The starting design was a nanobody modelled against a mostly helical face of a VapC family toxin, from a type II toxin-antitoxin system of Methanobrevibacter.

Target sequence: MKYFVDSSYIIALIKEDDSLHDKSLEFLDLLDSNDCYINDLIINEVITVIGNKIDLKTANLAYGLLNSTFNIINGCSIKNFNEKTMIHYNKFSTKLSFTDCSIITCMKSENIKNLISFDNEFKKVNSITLIN

Starting nanobody: QVQLQESGGGLVQAGGSLRLSCAASGRNSRLLIMGWFRQAPGKEREFVTAILRTSGEANYADSVKGRFTISRDNAKNTAYLQMNSLKPEDTAVYYCAGSNSLLALFGDEFEYWGQGTQVTVSS

Folding the sequences together gives this model.
């Protein structure tokens, strides 16, 4: 099975005092058994948040985890990536961030239907199955 | 809670090999980091090695690099420590440890501890 994974899950996994940390651990077998995907924007967000909220050392470890655990989709390789992402951004009226909408663009491009995310705004996206 | 049980300790001659096992069980026993510490008599407990679940990335204390290898079987929630080229100074109680903090890969913030297993290396 192919799964896309967003920043909300990854931050909860890394930040042990996150209220959803224990919940995030329940999905580790799923990550071990399946092809899991992120994009460049998720790397950007995770590293910025972990660096700002914890420290540089943890951000470096997080970067290693992201590169070793996930298949990384380069948004620049998708034709008209930002245009397609803006279409989703307009459709969801800022309820989903631009980064959240980039996930939808990547998932459609790679024919990925399942999203691991703690962001319940993704329930509005009919084309995906939200795993939480 | 998570429970860690070590096995495989014993007496071995210098230059020999030994393999330790650590089984994690209990609620939420899927640990992001598993590792090994050791404590020789009269000394502080010291970091030996740790391994990340997702990638298998491992970190080793300088004193054991090239001689010790950590691995894990995530399906069995078990970590292994292969100890080769053993020296008398490797004699210690070896503790399995677990954490869900990435800092644990470098020896920090381990939450769960086993009871320890004795490794004795005779000259």
């Amino acid at each position: 099975m192919k799964y896309f994974v967003d920043s909300s899950y990854i931050i909860a996994l890394i930040k042990e005092d996150d209220s959803l940390h224990d919940k995030s651990l329940e999905f580790l077998d799923l990550l071990d058994s399946n092809d899991c995907y992120i994009n460049d924007l998720i790397i950007n967000e995770v590293i910025t948040v972990i660096g700002n909220k914890i420290d540089l050392k943890t951000a470096n470890l997080a970067y290693g985890l992201l590169n070793s655990t996930f298949n990384i989709i380069n948004g620049c390789s998708i034709k008209n990536f930002n245009e397609k992402t803006m279409i989703h951004y307009n459709k969801f009226s800022t309820k989903l961030s631009f980064t959240d909408c980039s996930i939808i663009t990547c998932m459609k491009s790679e024919n990925i239907k399942n999203l691991i995310s703690f962001d319940n705004e993704f329930k509005k996206v009919n084309s995906i199955t939200l795993i939480n | 809670q998570v429970q860690l049980q070590e096995s495989g300790g014993g007496l071995v001659q210098a230059g020999g090999s030994l393999r330790l096992s650590c089984a994690a069980s209990g609620r939420n026993s899927r640990l992001l980091i598993m590792g090994w510490f050791r404590q020789a008599p009269g000394k502080e407990r010291e970091f030996v090695t740790a391994i990340l679940r997702t990638s298998g990335e491992a970190n080793y204390a300088d004193s054991v690099k090239g001689r010790f290898t950590i691995s894990r079987d995530n399906a069995k929630n078990t970590a292994y420590l292969q100890m080769n080229s053993l020296k008398p100074e490797d004699t210690a109680v070896y503790y399995c440890a677990g954490s869900n903090s990435l800092l644990a890969l470098f020896g920090d913030e381990f939450e769960y501890w086993g009871q320890g297993t004795q490794v004795t290396v005779s000259s």

Numbering runs sequentially along each chain, without an antibody scheme. In CDR3, L102 lay against the target's hydrophobic I14, L61 and L65, while D108 formed a salt bridge with target K57. CDR2 reached target L65, S68 and T69, and the nanobody's R30 and R53 faced the acidic D29 and D32. All structures and outcomes here were computed, not measured. Each variant was built on and compared with the working design, the best so far.

The first variant combined N100R and L105D in CDR3, where N100 had rested on target L25 and L105 had grazed L61. Predicted affinity decreased. No reliable binding mode emerged, perhaps because both changes put charge beside leucines.

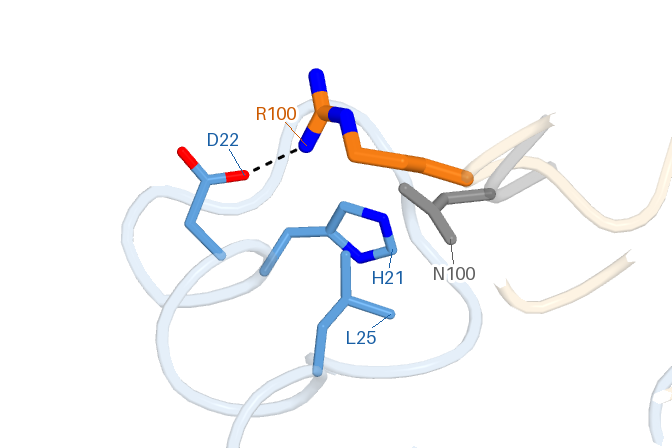
N100R near target H21, D22 and L25, with the old side chain gray, the new one orange and target residues blue. These views use one predicted model apiece and draw its polar contacts as dashes; the text goes by what most predictions agree on, which may be fewer bonds.

L32P and N100E replaced a CDR1 leucine that brushed target L13 and the asparagine beside target L25. The calculation strongly disfavored the pair and could not place the nanobody with confidence. Proline may have distorted the loop, or glutamate may have suited the leucine poorly.

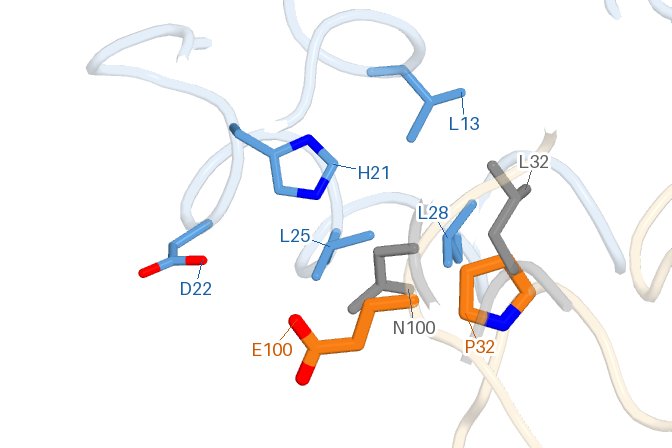
N100E and L32P, with target L13, H21, L25 and L28.

L102W and L103Y put aromatics where leucines had met the target's hydrophobic patch and K57, respectively. This was expected to be a much weaker binder. Its position was uncertain, and crowding by the rings was one plausible cause.

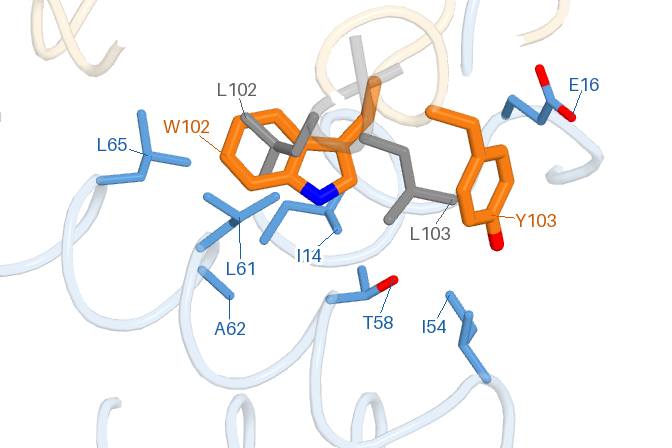
L102W and L103Y, with target I14, T58, L61 and L65.

Next came L32V, at the light contact with target L13, and L102F, against target I14, L61 and L65. Predicted affinity fell, and no dependable complex was found. Both residues stayed hydrophobic, suggesting that shape mattered at one or both sites.

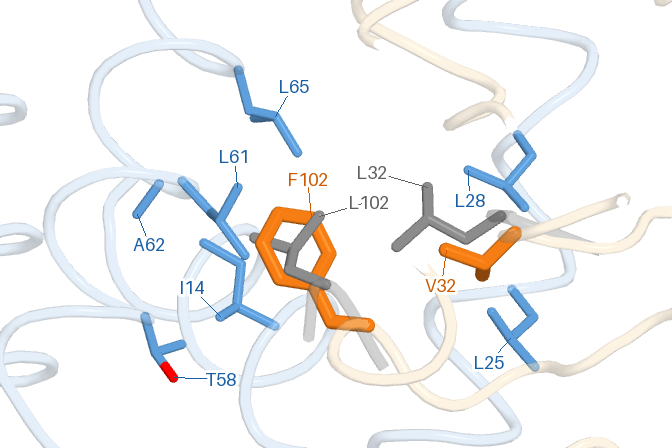
L102F and L32V, with target I14, L28, L61 and L65.

R53T removed a CDR2 arginine that lay along target L28 and paired with D29 and D32, while L105E altered the leucine near target L61. The pair was disfavored by the calculation, leaving the orientation unresolved. Threonine probably lacked arginine's reach, though the added acid could also have been responsible.

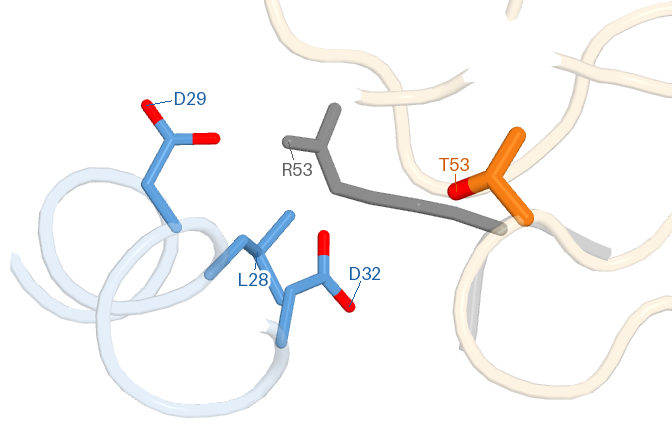
R53T beside target L28, D29 and D32.

L52K and L102E introduced charges at two leucines that both touched target L65. They were predicted to be very damaging. No convincing complex formed, consistent with the cost of stripping water from charged groups against a hydrophobic surface.

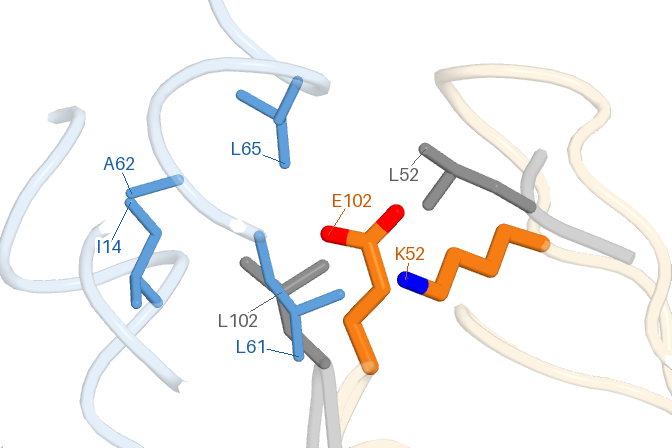
L102E and L52K, with target I14, L61 and L65.

R30G and R53I took out both arginines that bridged to target D29. Predicted affinity dropped sharply, and the model settled on no clear arrangement. The likely problem was that the target's acidic edge had lost both partners at once.

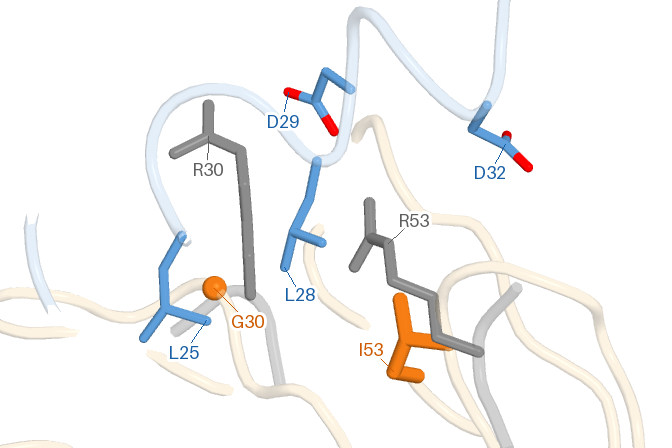
R53I and R30G, with target L28, D29 and D32.

S55W replaced a CDR2 serine hydrogen-bonded to target S68, and D108S removed the partner of target K57. The combination was predicted to be tolerated, with no real gain, and was not kept. W55 lay across target S68 and T69, S108 made no lasting contact, and T54 let go of T69. New hydrogen bonds from the N100 backbone to target H21 and from S101 to target E16 may have offset the losses.

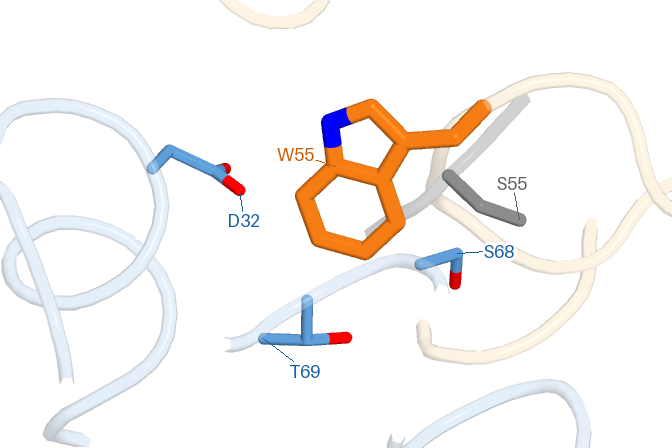
S55W, with target D32, S68 and T69.

L32Y and L105Y enlarged two leucines that only skimmed target L13 and L61. They were expected to reduce affinity greatly. With no trustworthy complex to inspect, I could only suspect that light contact had not meant spare room.

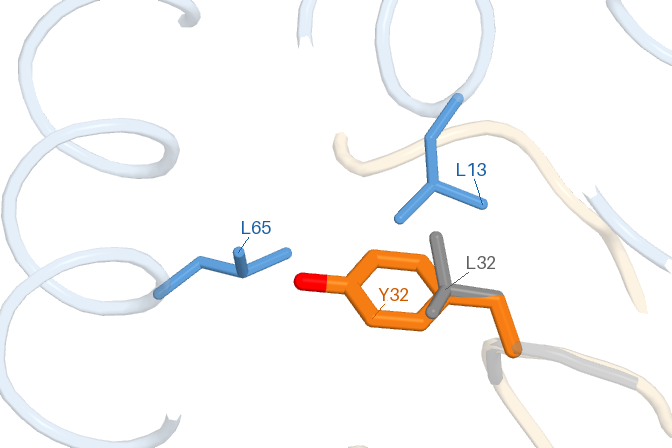
L32Y near target L13 and L65, with the variant laid onto the earlier design's pose.

L32Q and L102Y revisited the residues facing target L13 and the I14, L61 and L65 patch. The calculation heavily disfavored them and gave no secure placement. Both brought polar groups to nonpolar surroundings, and tyrosine added bulk.

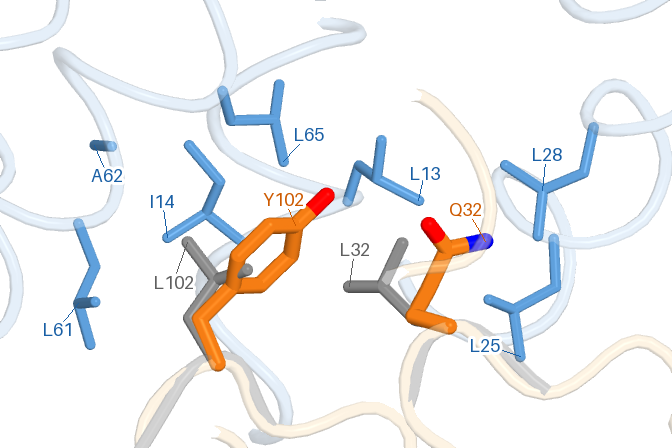
L102Y and L32Q near target L13, I14, L61 and L65, with the variant laid onto the earlier design's pose.

A58T changed a CDR2 residue with no stable target contact, and L103S shortened the leucine against target K57. Predicted affinity was essentially unchanged, so the starting design stayed. T58 remained out of contact, S103 just reached target L61, and the N100 backbone bonded to target H21. The leucine at 103 appeared dispensable.

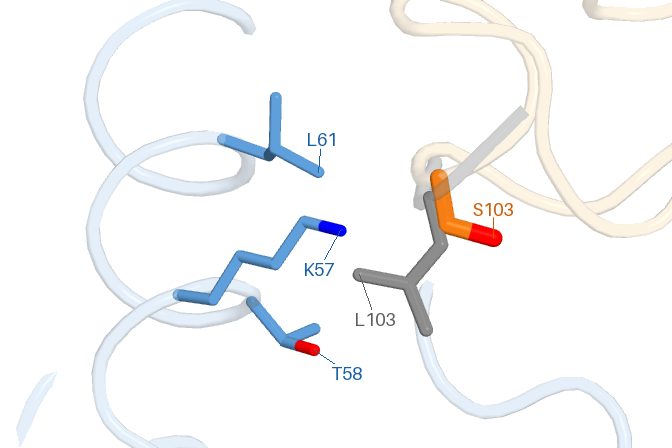
L103S, with target K57, T58 and L61.

R53F exchanged the arginine spanning target L28, D29 and D32, while T54N replaced the threonine hydrogen-bonded to target T69. Predicted affinity increased greatly, and this became the working design. F53 covered target L28, L31 and D32, and N54 kept the bond to T69. R30 added a salt bridge to target D32, while the N100 backbone and S101 bonded to target H21 and E16. The ring probably buried hydrophobic surface while R30 served both acids, although neither change was tested alone.

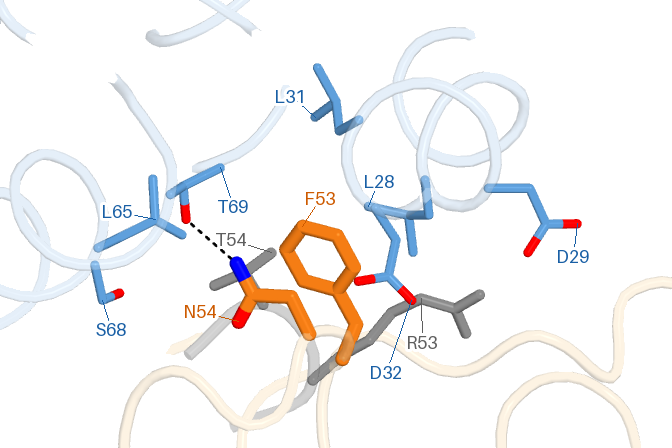
R53F and T54N, with target L28, D29, L31, D32 and T69.

On that background, E57M replaced a CDR2 glutamate against target G64, and F106L a CDR3 phenylalanine then touching target L61. They were expected to enhance affinity, and both joined the working design. M57 still met G64, and L106 reached both K57 and L61, although L103 and D108 lost hold of target K57. Methionine may have suited the exposed helix surface at glycine better than a carboxylate did, or leucine may have fitted more snugly.

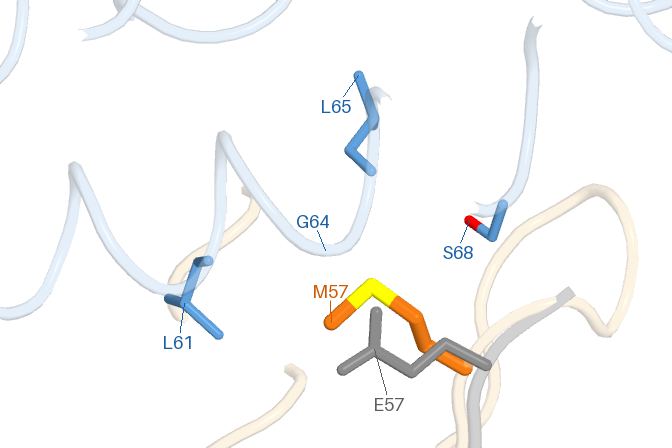
E57M, with target L61, G64, L65 and S68.

F53P and N100Y altered the ring over target L28 and L31 and the residue touching target H21 and L25. This was expected to be a far weaker binder. P53 touched target L65 instead, and Y100 kept L25 but lost the backbone bond to H21. N54 and M57 also lost their contacts, suggesting that CDR2 had shifted.

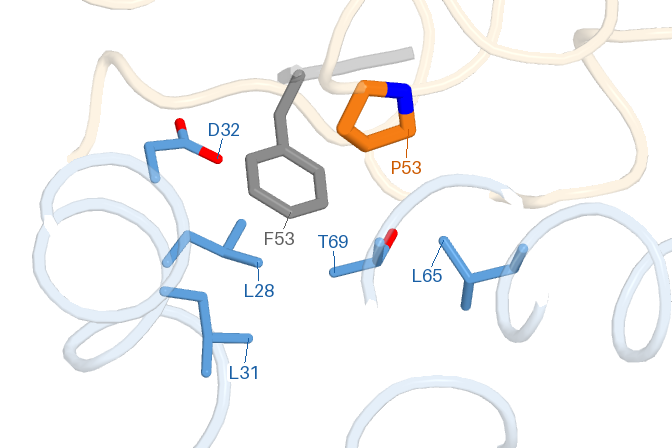
F53P, with target L28, L31, D32 and L65.

L32R changed a leucine now resting on target L28, and E109G removed an acid close to target E16. The predicted damage was severe, and no reliable complex remained. Any relief of charge repulsion was perhaps outweighed by arginine in a hydrophobic spot or by a looser CDR3.

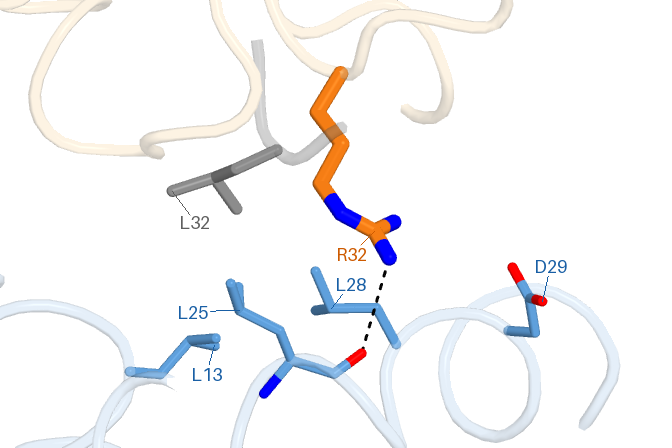
L32R, with target L13, L25, L28 and D29.

L31D in CDR1 and L103Y replaced leucines in glancing contact, the first with target L28 and the second with target K57, T58 and L61. Predicted affinity decreased steeply. D31 made no sustained contact, and Y103 only brushed K57. These small contact differences did not explain so large a loss.

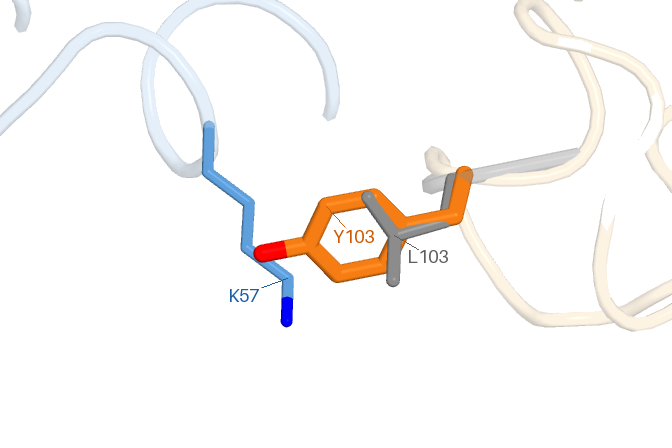
L103Y near target K57, with the old binder laid onto the new pose.

N54L and N100F made hydrophobic two residues that hydrogen-bonded to target T69 and, through the backbone, H21. The calculation strongly disfavored this variant. Both bonds disappeared, and F100 retained only target L25. L54 touched target L28, L31 and T69, while F53 lost the two leucines, so L54 may have displaced its neighbor.

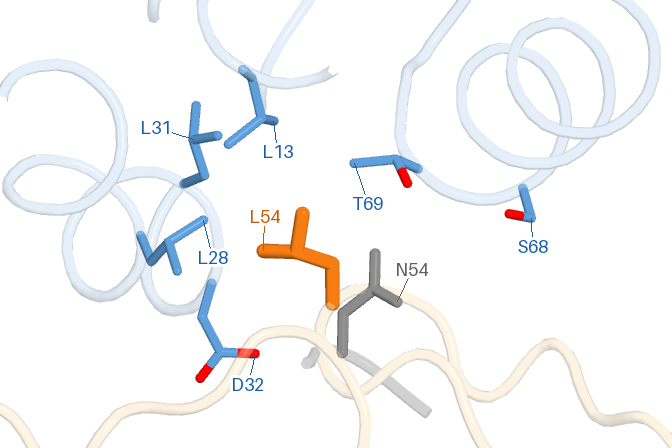
N54L, with target L28, L31, D32 and T69.

R30K changed the arginine bridging target D29 and D32, and F53V shrank the ring covering target L28, L31 and D32. Together they were expected to reduce affinity. K30 preserved the arginine's contacts, whereas V53 no longer held the target. That pointed to the missing ring, for which a regained bond from S55 to target S68 apparently did not compensate.

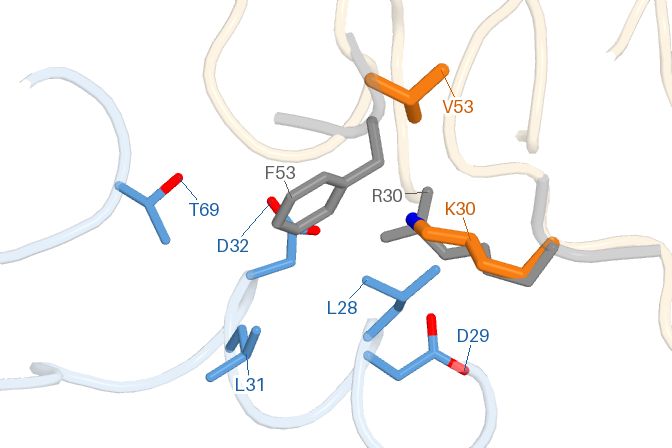
R30K and F53V, with target L28, D29, L31 and D32.

The best design carried R53F, T54N, E57M and F106L. It had a confidently modelled interface and was predicted to bind far more strongly than the start.

Final nanobody: QVQLQESGGGLVQAGGSLRLSCAASGRNSRLLIMGWFRQAPGKEREFVTAILFNSGMANYADSVKGRFTISRDNAKNTAYLQMNSLKPEDTAVYYCAGSNSLLALLGDEFEYWGQGTQVTVSS

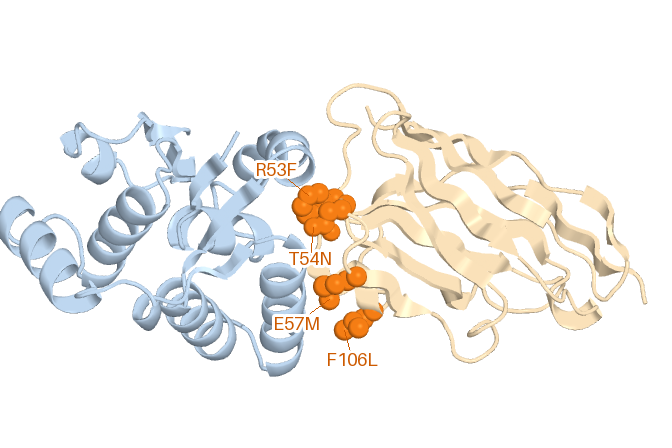
The final complex, with the target pale blue, the binder pale orange and side chains that differ from the start as orange spheres.

For this target, the predictions favored hydrophobic coverage edged by polar contacts. On the nanobody, that meant leucine at 102 against target I14, L61 and L65, supported by leucines at 32, 52, 105 and 106. They favored phenylalanine at 53 over target L28 and L31, a positive residue at 30 for target D29 and D32, and methionine at 57 over target G64. Small polar residues suited 54, 100 and 101, near target T69, H21 and E16, while the salt bridge to target K57 appeared optional.

The calculations argued against charges or larger rings in place of the interface leucines, short side chains at 53, leucine at 54, and bulky or charged residues at 100. Because every change came paired with another, these preferences remained inferences rather than isolated effects.